Biochemist: A glutamate closes the target chain, so it carries a terminal carboxylate as well as its acidic side chain. It lies at the edge of a nanobody's site on this 6-phosphogluconolactonase from Spirochaetota.

Target: MGVVVRAILAQDPATQDRMRFYLVDERLEGDKNKDTLLHEGLTRPIAIPELGKPLSKEPFDLVFLGIGEDGHFASLFPGTYTEDGTEEQVLLVEDSPKPPARRTTLSYRGFRTLATSKVFLLFLGEGKREALKRVLSGEDPKTLPVSFFVTESFDSTIITDLKE

Starting nanobody: QVQLQESGGGLVQAGGSLRLSCAASGTTGKIYRSGWYRQAPGKEREFVAAIFYGDSISYADSVKGRFTISRDNAKNTVYLQMNSLKPEDTAVYYCAVFILLGENFILKIYWGQGTQVTVSS

Folding the sequences together gives this model.
Amino acid sequence: MGVVVRAILAQDPATQDRMRFYLVDERLEGDKNKDTLLHEGLTRPIAIPELGKPLSKEPFDLVFLGIGEDGHFASLFPGTYTEDGTEEQVLLVEDSPKPPARRTTLSYRGFRTLATSKVFLLFLGEGKREALKRVLSGEDPKTLPVSFFVTESFDSTIITDLKE
Amino acid sequence: QVQLQESGGGLVQAGGSLRLSCAASGTTGKIYRSGWYRQAPGKEREFVAAIFYGDSISYADSVKGRFTISRDNAKNTVYLQMNSLKPEDTAVYYCAVFILLGENFILKIYWGQGTQVTVSS
């Protein structure tokens, strides 16, 4: 996410003042995503997903998602895919396969509701090469969560530093 | 503006064939990947086939041996030859094109409007 923070900080101050910042997931224990963004230079207020209320009243204008080596985004890991209308907007994850185990996350339903404009899927670093190949080959979102965004319902762009 | 126009859908009897086309216009970058997805009534969209700039090809297991993807670079058109059609192939077929924007590895995904394929028993 450092690349995204640097792009934000390159905007003029008036433009930055009109931005509202949201995390799509957060850890309940250990190193907070909010603190990581602060260390990268994002000092403005950041909303986090909380159980029992919507993360935002309005759809997002821009969504940036770091994609894991297993294709996960937010705290939505392989095997967690759900069809529309089957879950709450914000979920508690208690058994994350990556530490820390407990997180709040925007659900697939939450992304269908809020990510209605531009979505950027970040495959940064050599560890993401296999996930990138898998999404480009059409792998199902049940096994590769990022494939959820490869539909006409999303305006999606893949950003990567990986060469052929 | 990039626009994708699908054609070639229609009604066909089981065991028959159709050829879908997807013509891309208004492109401002290199077409990195062209492909087809389909969505049957009441079902989620599923991947069907893709062809890459370097000519590698991927197929869903359900269509291997029956469907063939190809392209014509001069016309910026991708084709899906569908043989031995079955009633379960009935769906709206969507073209998807991943366009490489500039020299940085940024792939923008564009979608067509869809073309109906109906396979009768």

How do they fit together?

Structural biologist: Structures and binding outcomes alike are in silico predictions, not measurements. Numbering is sequential along each chain, with no antibody scheme. The binder's CDR3 pairs backbone to backbone with the target strand from S156 to T160. CDR1 and CDR2 meet the target's helical L136 and S137, and CDR1 also reaches that final glutamate, E164. Framework residues cover the target's V150 to E152. Each round makes replacements in the binder and is compared with the parent, the best design so far.

Biochemist: What does F52D do, in CDR2?

Structural biologist: It brings a large predicted loss. F52 rests against the target's L136, whereas aspartate finds no lasting partner, and binder S58 loses its hydrogen bond to the target's S137 backbone. A short, charged side chain is probably poor cover for a leucine.

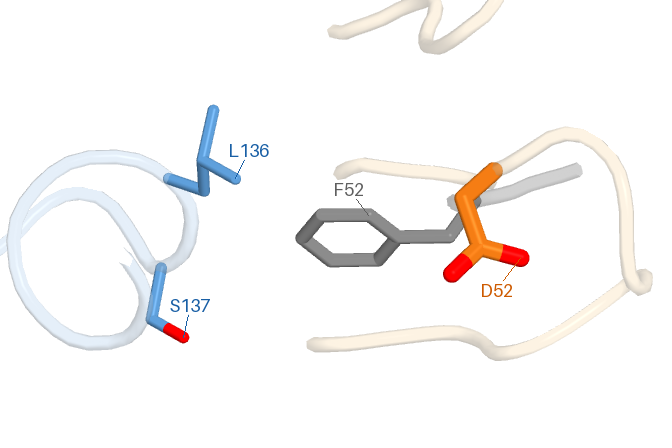
F52D near target L136 and S137, with the old side chain gray, the new one orange and target residues blue. In every panel, a dashed line is a polar contact in that particular model; some don't hold up in repeat predictions, and the text doesn't count them.

Biochemist: And Y32H/F105N/I109T, across CDR1 and CDR3?

Structural biologist: The modelled interaction gets much weaker. In the parent, Y32 hydrogen-bonds to target E164, F105 lies against target T160, L162 and K163, and I109 against target S156. The variant has no reliable placement. Making both greasy CDR3 residues polar may contribute, but the replacements cannot be separated.

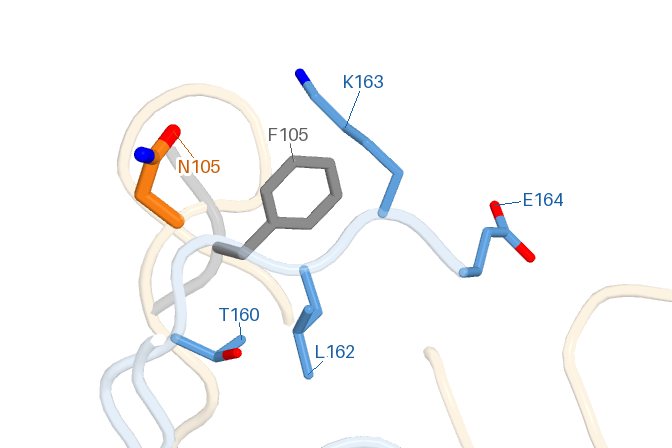
F105N beside target T160, L162, K163 and E164.

Biochemist: What about I109F alone?

Structural biologist: It comes out far behind in the prediction. Phenylalanine reaches the target's V150 but gives up isoleucine's packing and backbone hydrogen bond with S156. The bond from binder S58 also goes. The ring may be too bulky to let the strands pair here.

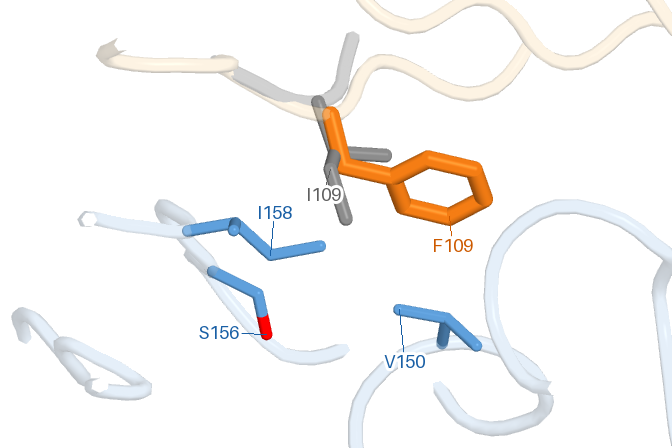
I109F among target V150, S156 and I158.

Biochemist: How does R33K/I106P/I109T fare?

Structural biologist: It is expected to be a much weaker binder. R33, in CDR1, normally hydrogen-bonds to the target's L136 backbone, while I106 only grazes the target strand. No dependable arrangement emerges for the variant. Proline could distort the pairing segment, though the shorter lysine or polar threonine could also be responsible.

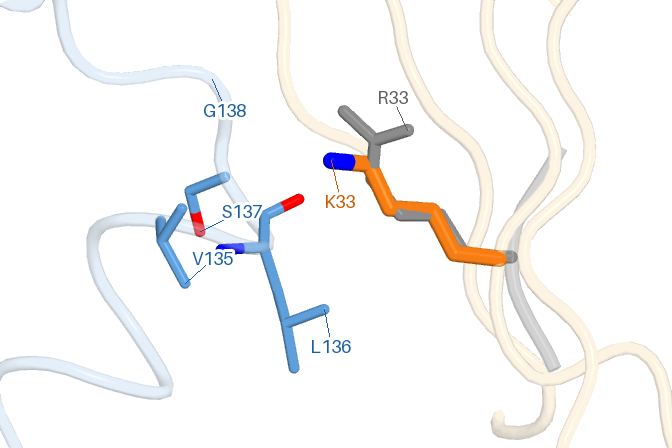
R33K laid onto the parent's pose, near target V135 to G138.

Biochemist: And F105L/L107I/I109V, all in CDR3?

Structural biologist: Another large predicted loss. These positions make the parent's backbone bonds to target T160, I158 and S156, and the variant's docking is too uncertain to read. All remain hydrophobic, so greasiness alone seems insufficient along this strand.

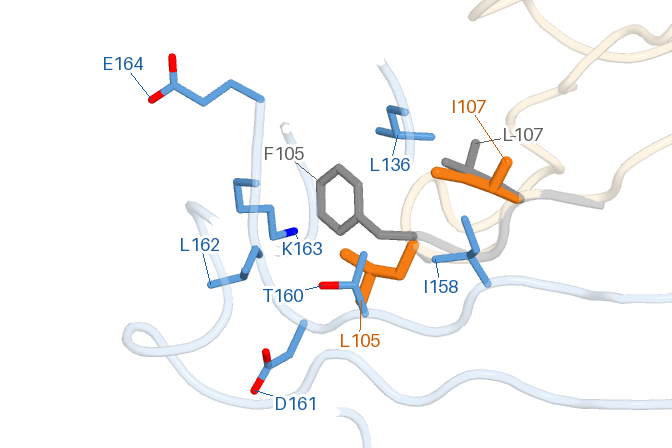
F105L and L107I near target L136, I158 and T160 to E164.

Biochemist: What happens with G54R/S58T/I99L?

Structural biologist: The modelled interaction gets stronger, and this becomes the parent. Positions 54 in CDR2 and 99 in CDR3 have no stable target contact before or after, and T58 merely brushes target S137, where serine made a hydrogen bond. Binder Y53, however, gains a hydrogen bond to target E164. That may help, but no single replacement can take the credit.

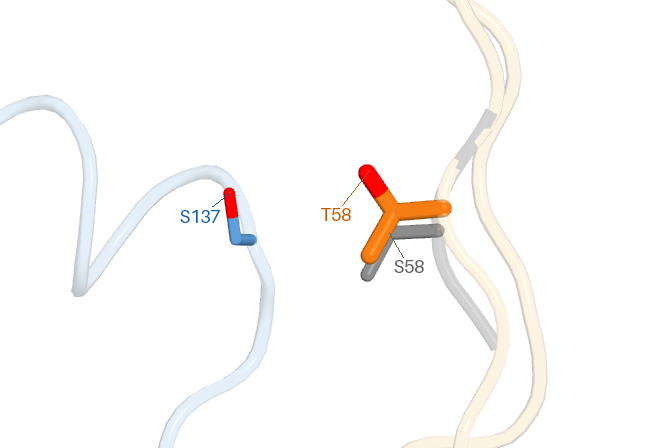
S58T beside target S137.

Biochemist: What does R33A do to that parent?

Structural biologist: It is expected to reduce affinity sharply. Alanine loses both arginine's packing on target L136 and its bond to that backbone, and the link from binder Y53 to E164 disappears. Binder L107 gains packing on target L136 and I158, apparently without compensating. Position 33 seems to need reach.

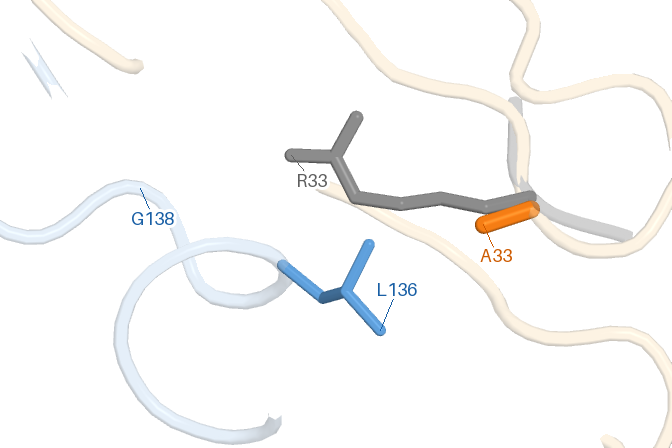
R33A near target L136 and G138.

Biochemist: And T58S/L100N/F105L?

Structural biologist: A predicted gain, so all are carried forward. The restored serine still only skims target S137, and position 100 in CDR3 stays without a steady partner. L105 keeps phenylalanine's backbone bond and packing with target T160, so a ring appears dispensable there. Binder I109 adds contact with target V150, though the source of the gain remains unclear.

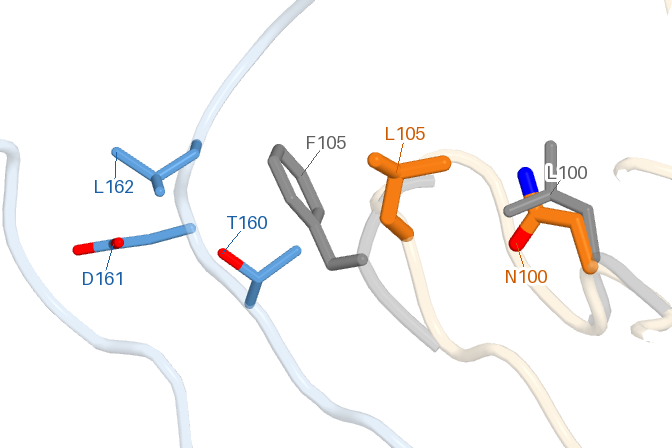
F105L and L100N, with target T160, D161 and L162.

Biochemist: How about R33L?

Structural biologist: It comes out behind in the prediction. Leucine still leans on target L136 but cannot donate the hydrogen bond to its backbone. Framework E44 also trades a bond to target Y81 for a salt bridge with K142. The loss is milder than alanine's, albeit from a different parent, suggesting that both packing and hydrogen bonding count.

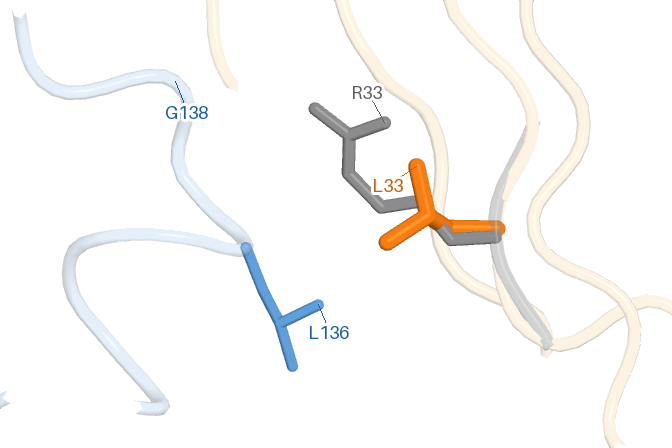
R33L near target L136 and G138.

Biochemist: What comes of Y32R/Y53L/L107I?

Structural biologist: The modelled interaction weakens greatly. R32 replaces tyrosine's hydrogen bond to target E164 with a salt bridge, while L53 loses that glutamate altogether. I107 keeps the backbone bond to target I158 and adds packing there. An attractive charge pair does not rescue this combination, perhaps because an exposed salt bridge competes with water.

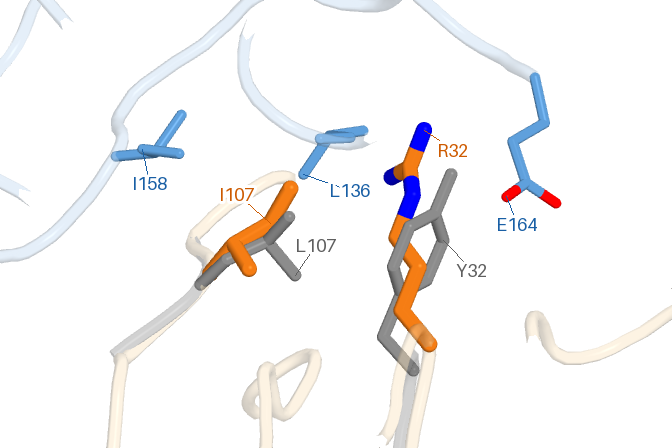
L107I and Y32R, with target L136, I158 and E164.

Biochemist: And N104G, in CDR3?

Structural biologist: Predicted binding is essentially unchanged, and the parent stays. Asparagine hardly meets target T160, and glycine makes no lasting contact, so this side chain probably contributes little.

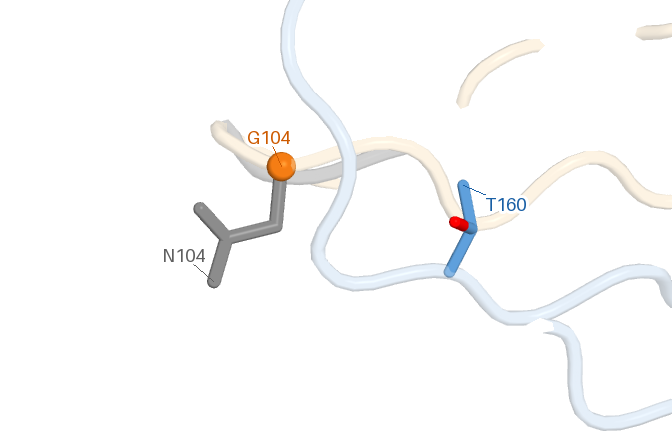
N104G near target T160.

Biochemist: What about Y32F/Y53F/I106L?

Structural biologist: It is expected to be a weaker binder. Both rings still lie against target E164, but without hydroxyls neither can hydrogen-bond to it. F32 also meets target L136, and L106 settles against T157 and I159, which isoleucine only grazed. The extra packing may not repay the lost polar bonds.

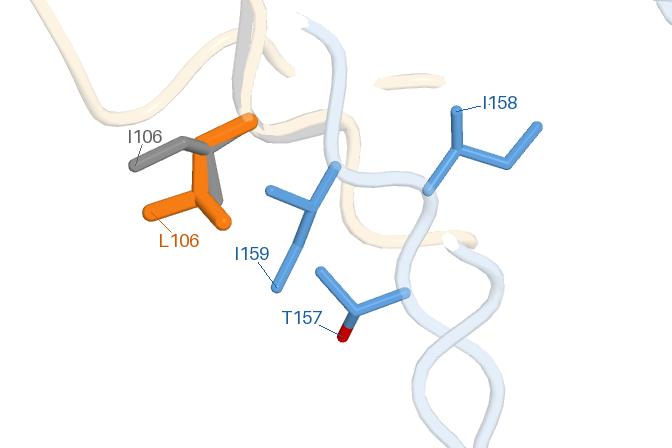
I106L beside target T157, I158 and I159.

Biochemist: And Y32P/Y53F/F98L?

Structural biologist: That falls far behind in the prediction. Neither P32 nor F53 holds on to target E164. In CDR3, F98 spans target L136 and I158, whereas leucine keeps only L136. Both the acidic tip and the hydrophobic patch lose cover, and either could matter.

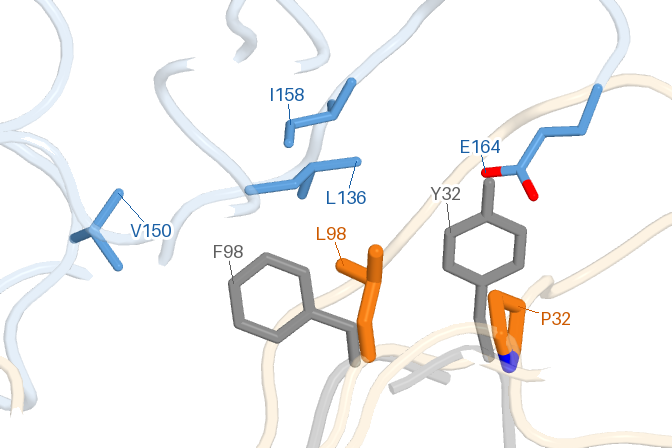
F98L and Y32P, with target L136, V150, I158 and E164.

Biochemist: What does I109L do?

Structural biologist: It is expected to enhance affinity, and it joins the parent. Leucine keeps the backbone bond to target S156 and the contact with V150, but stops packing on S156. The framework adjusts: Y37 moves from target V150 to T151, and R45 gives up its E152 salt bridge and lies against T151. Branching farther from the backbone may fit better, although the contacts alone do not explain the gain.

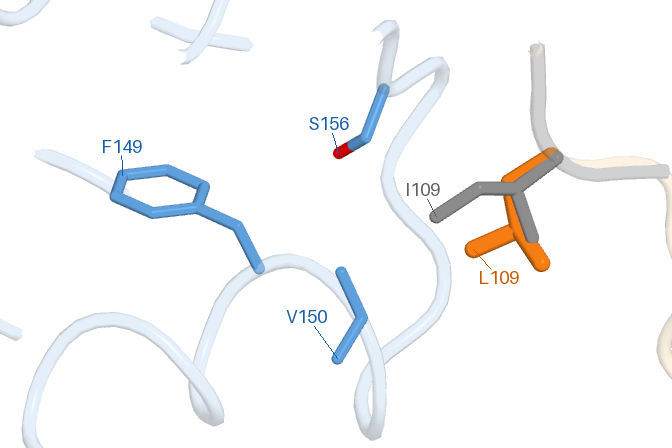
I109L among target F149, V150 and S156.

Biochemist: How does R33L/F52N/L109I compare?

Structural biologist: The modelled interaction gets weaker. L33 touches target L136 without arginine's backbone bond, N52 loses the ring's contact with that leucine, and I109 packs on target S156 instead of V150. R33L and isoleucine at 109 are each already disfavored in single comparisons, so the asparagine's share is unknown.

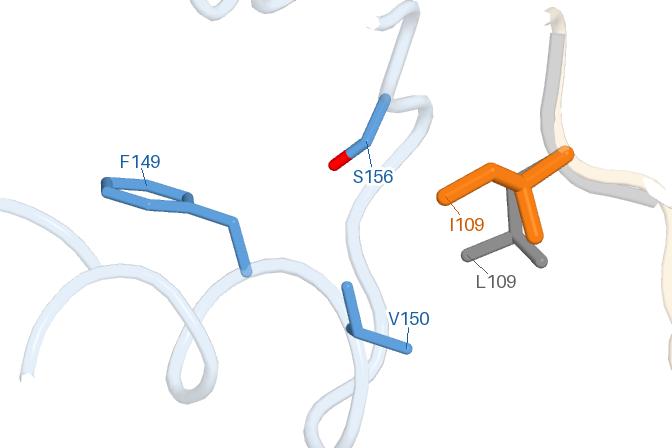
L109I among target F149, V150 and S156.

Biochemist: And R33E/Y53H/F98L?

Structural biologist: It gives a large predicted loss, with no trustworthy pose to inspect. In the parent, R33 bonds to the target's L136 backbone, Y53 to E164, and F98 covers L136, V150 and I158. A charged glutamate cannot stand in as a hydrogen-bond donor, which is one plausible cause among several.

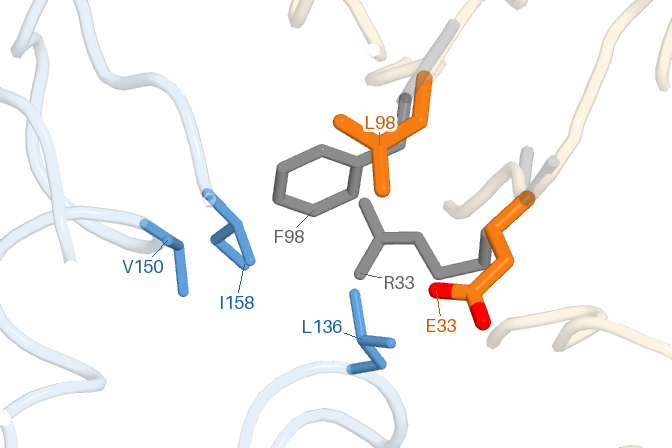
F98L and R33E laid onto the parent's pose, with target L136, V150 and I158.

Biochemist: What about F52N/N104G/L109I?

Structural biologist: It comes out behind in the prediction. N52 leaves target L136 and only brushes E164, while G104 loses a faint contact with T160. I109 keeps V150 and the backbone bond, adding packing on S156. Since N104G alone makes little difference on an earlier parent, the other replacements are likelier causes.

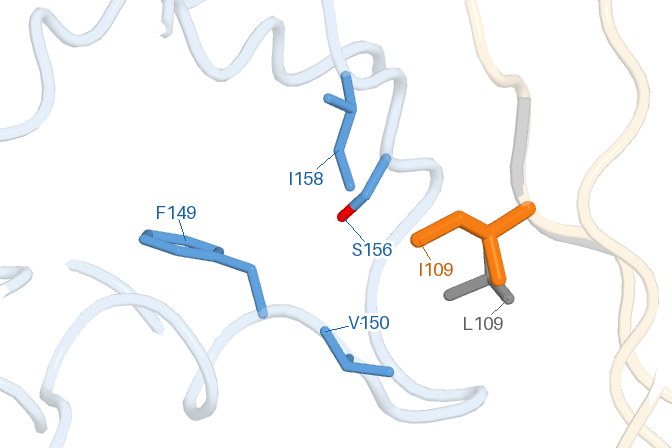
L109I with target F149, V150, S156 and I158.

Biochemist: And Y32F/R33N/L105Y?

Structural biologist: This is expected to be a far weaker binder. Position 32 shifts from target E164 to L136, yet N33 preserves the bond to the L136 backbone. Y105 keeps T160 and exchanges E164 for L162 and K163. Framework Y37 and R45 both slip off target T151. Keeping the bond at 33 is evidently not enough, and reduced contact with E164 and T151 may contribute.

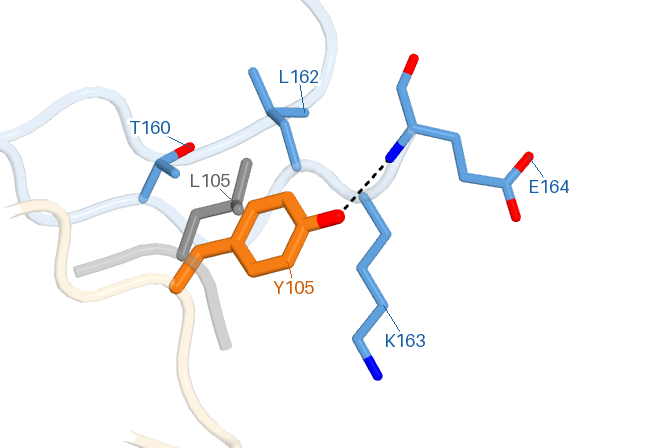
L105Y beside target T160, L162, K163 and E164.

Biochemist: Which design is best overall?

Structural biologist: The parent carrying G54R/I99L/L100N/F105L/I109L, with serine restored at 58. It is predicted to bind far more strongly than the start, with a confidently modelled interface.

Final nanobody: QVQLQESGGGLVQAGGSLRLSCAASGTTGKIYRSGWYRQAPGKEREFVAAIFYRDSISYADSVKGRFTISRDNAKNTVYLQMNSLKPEDTAVYYCAVFLNLGENLILKLYWGQGTQVTVSS

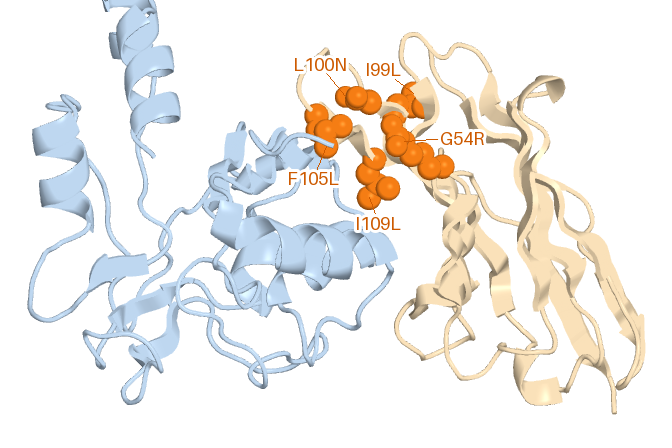
The whole final complex, target pale blue and binder pale orange, with side chains that differ from the start as orange spheres.

Biochemist: So what does this target want from a binder?

Structural biologist: The predictions favor a CDR3 that pairs with target T160, I158 and S156 through binder positions 105, 107 and 109. The best design has leucine at each, though only 109 is tested alone, where leucine beats isoleucine and phenylalanine does badly.

Around target L136, they favor an aromatic ring at binder 52 and arginine at 33, long enough to donate a bond to the backbone. F98 bridges target L136, V150 and I158, and tyrosines at 32 and 53 attend E164, although the evidence for these comes from combined replacements. Framework Y37, R45 and W111 on target T151, F47 on S137 and G138, and the salt bridge from K108 to target D155 complete the modelled interface but are never varied.

The predictions argue against aspartate at 52, alanine or leucine at 33 and a bulky ring at 109. More tentatively, they discourage stripping the tyrosine hydroxyls or putting proline and small polar residues into the pairing segment of CDR3.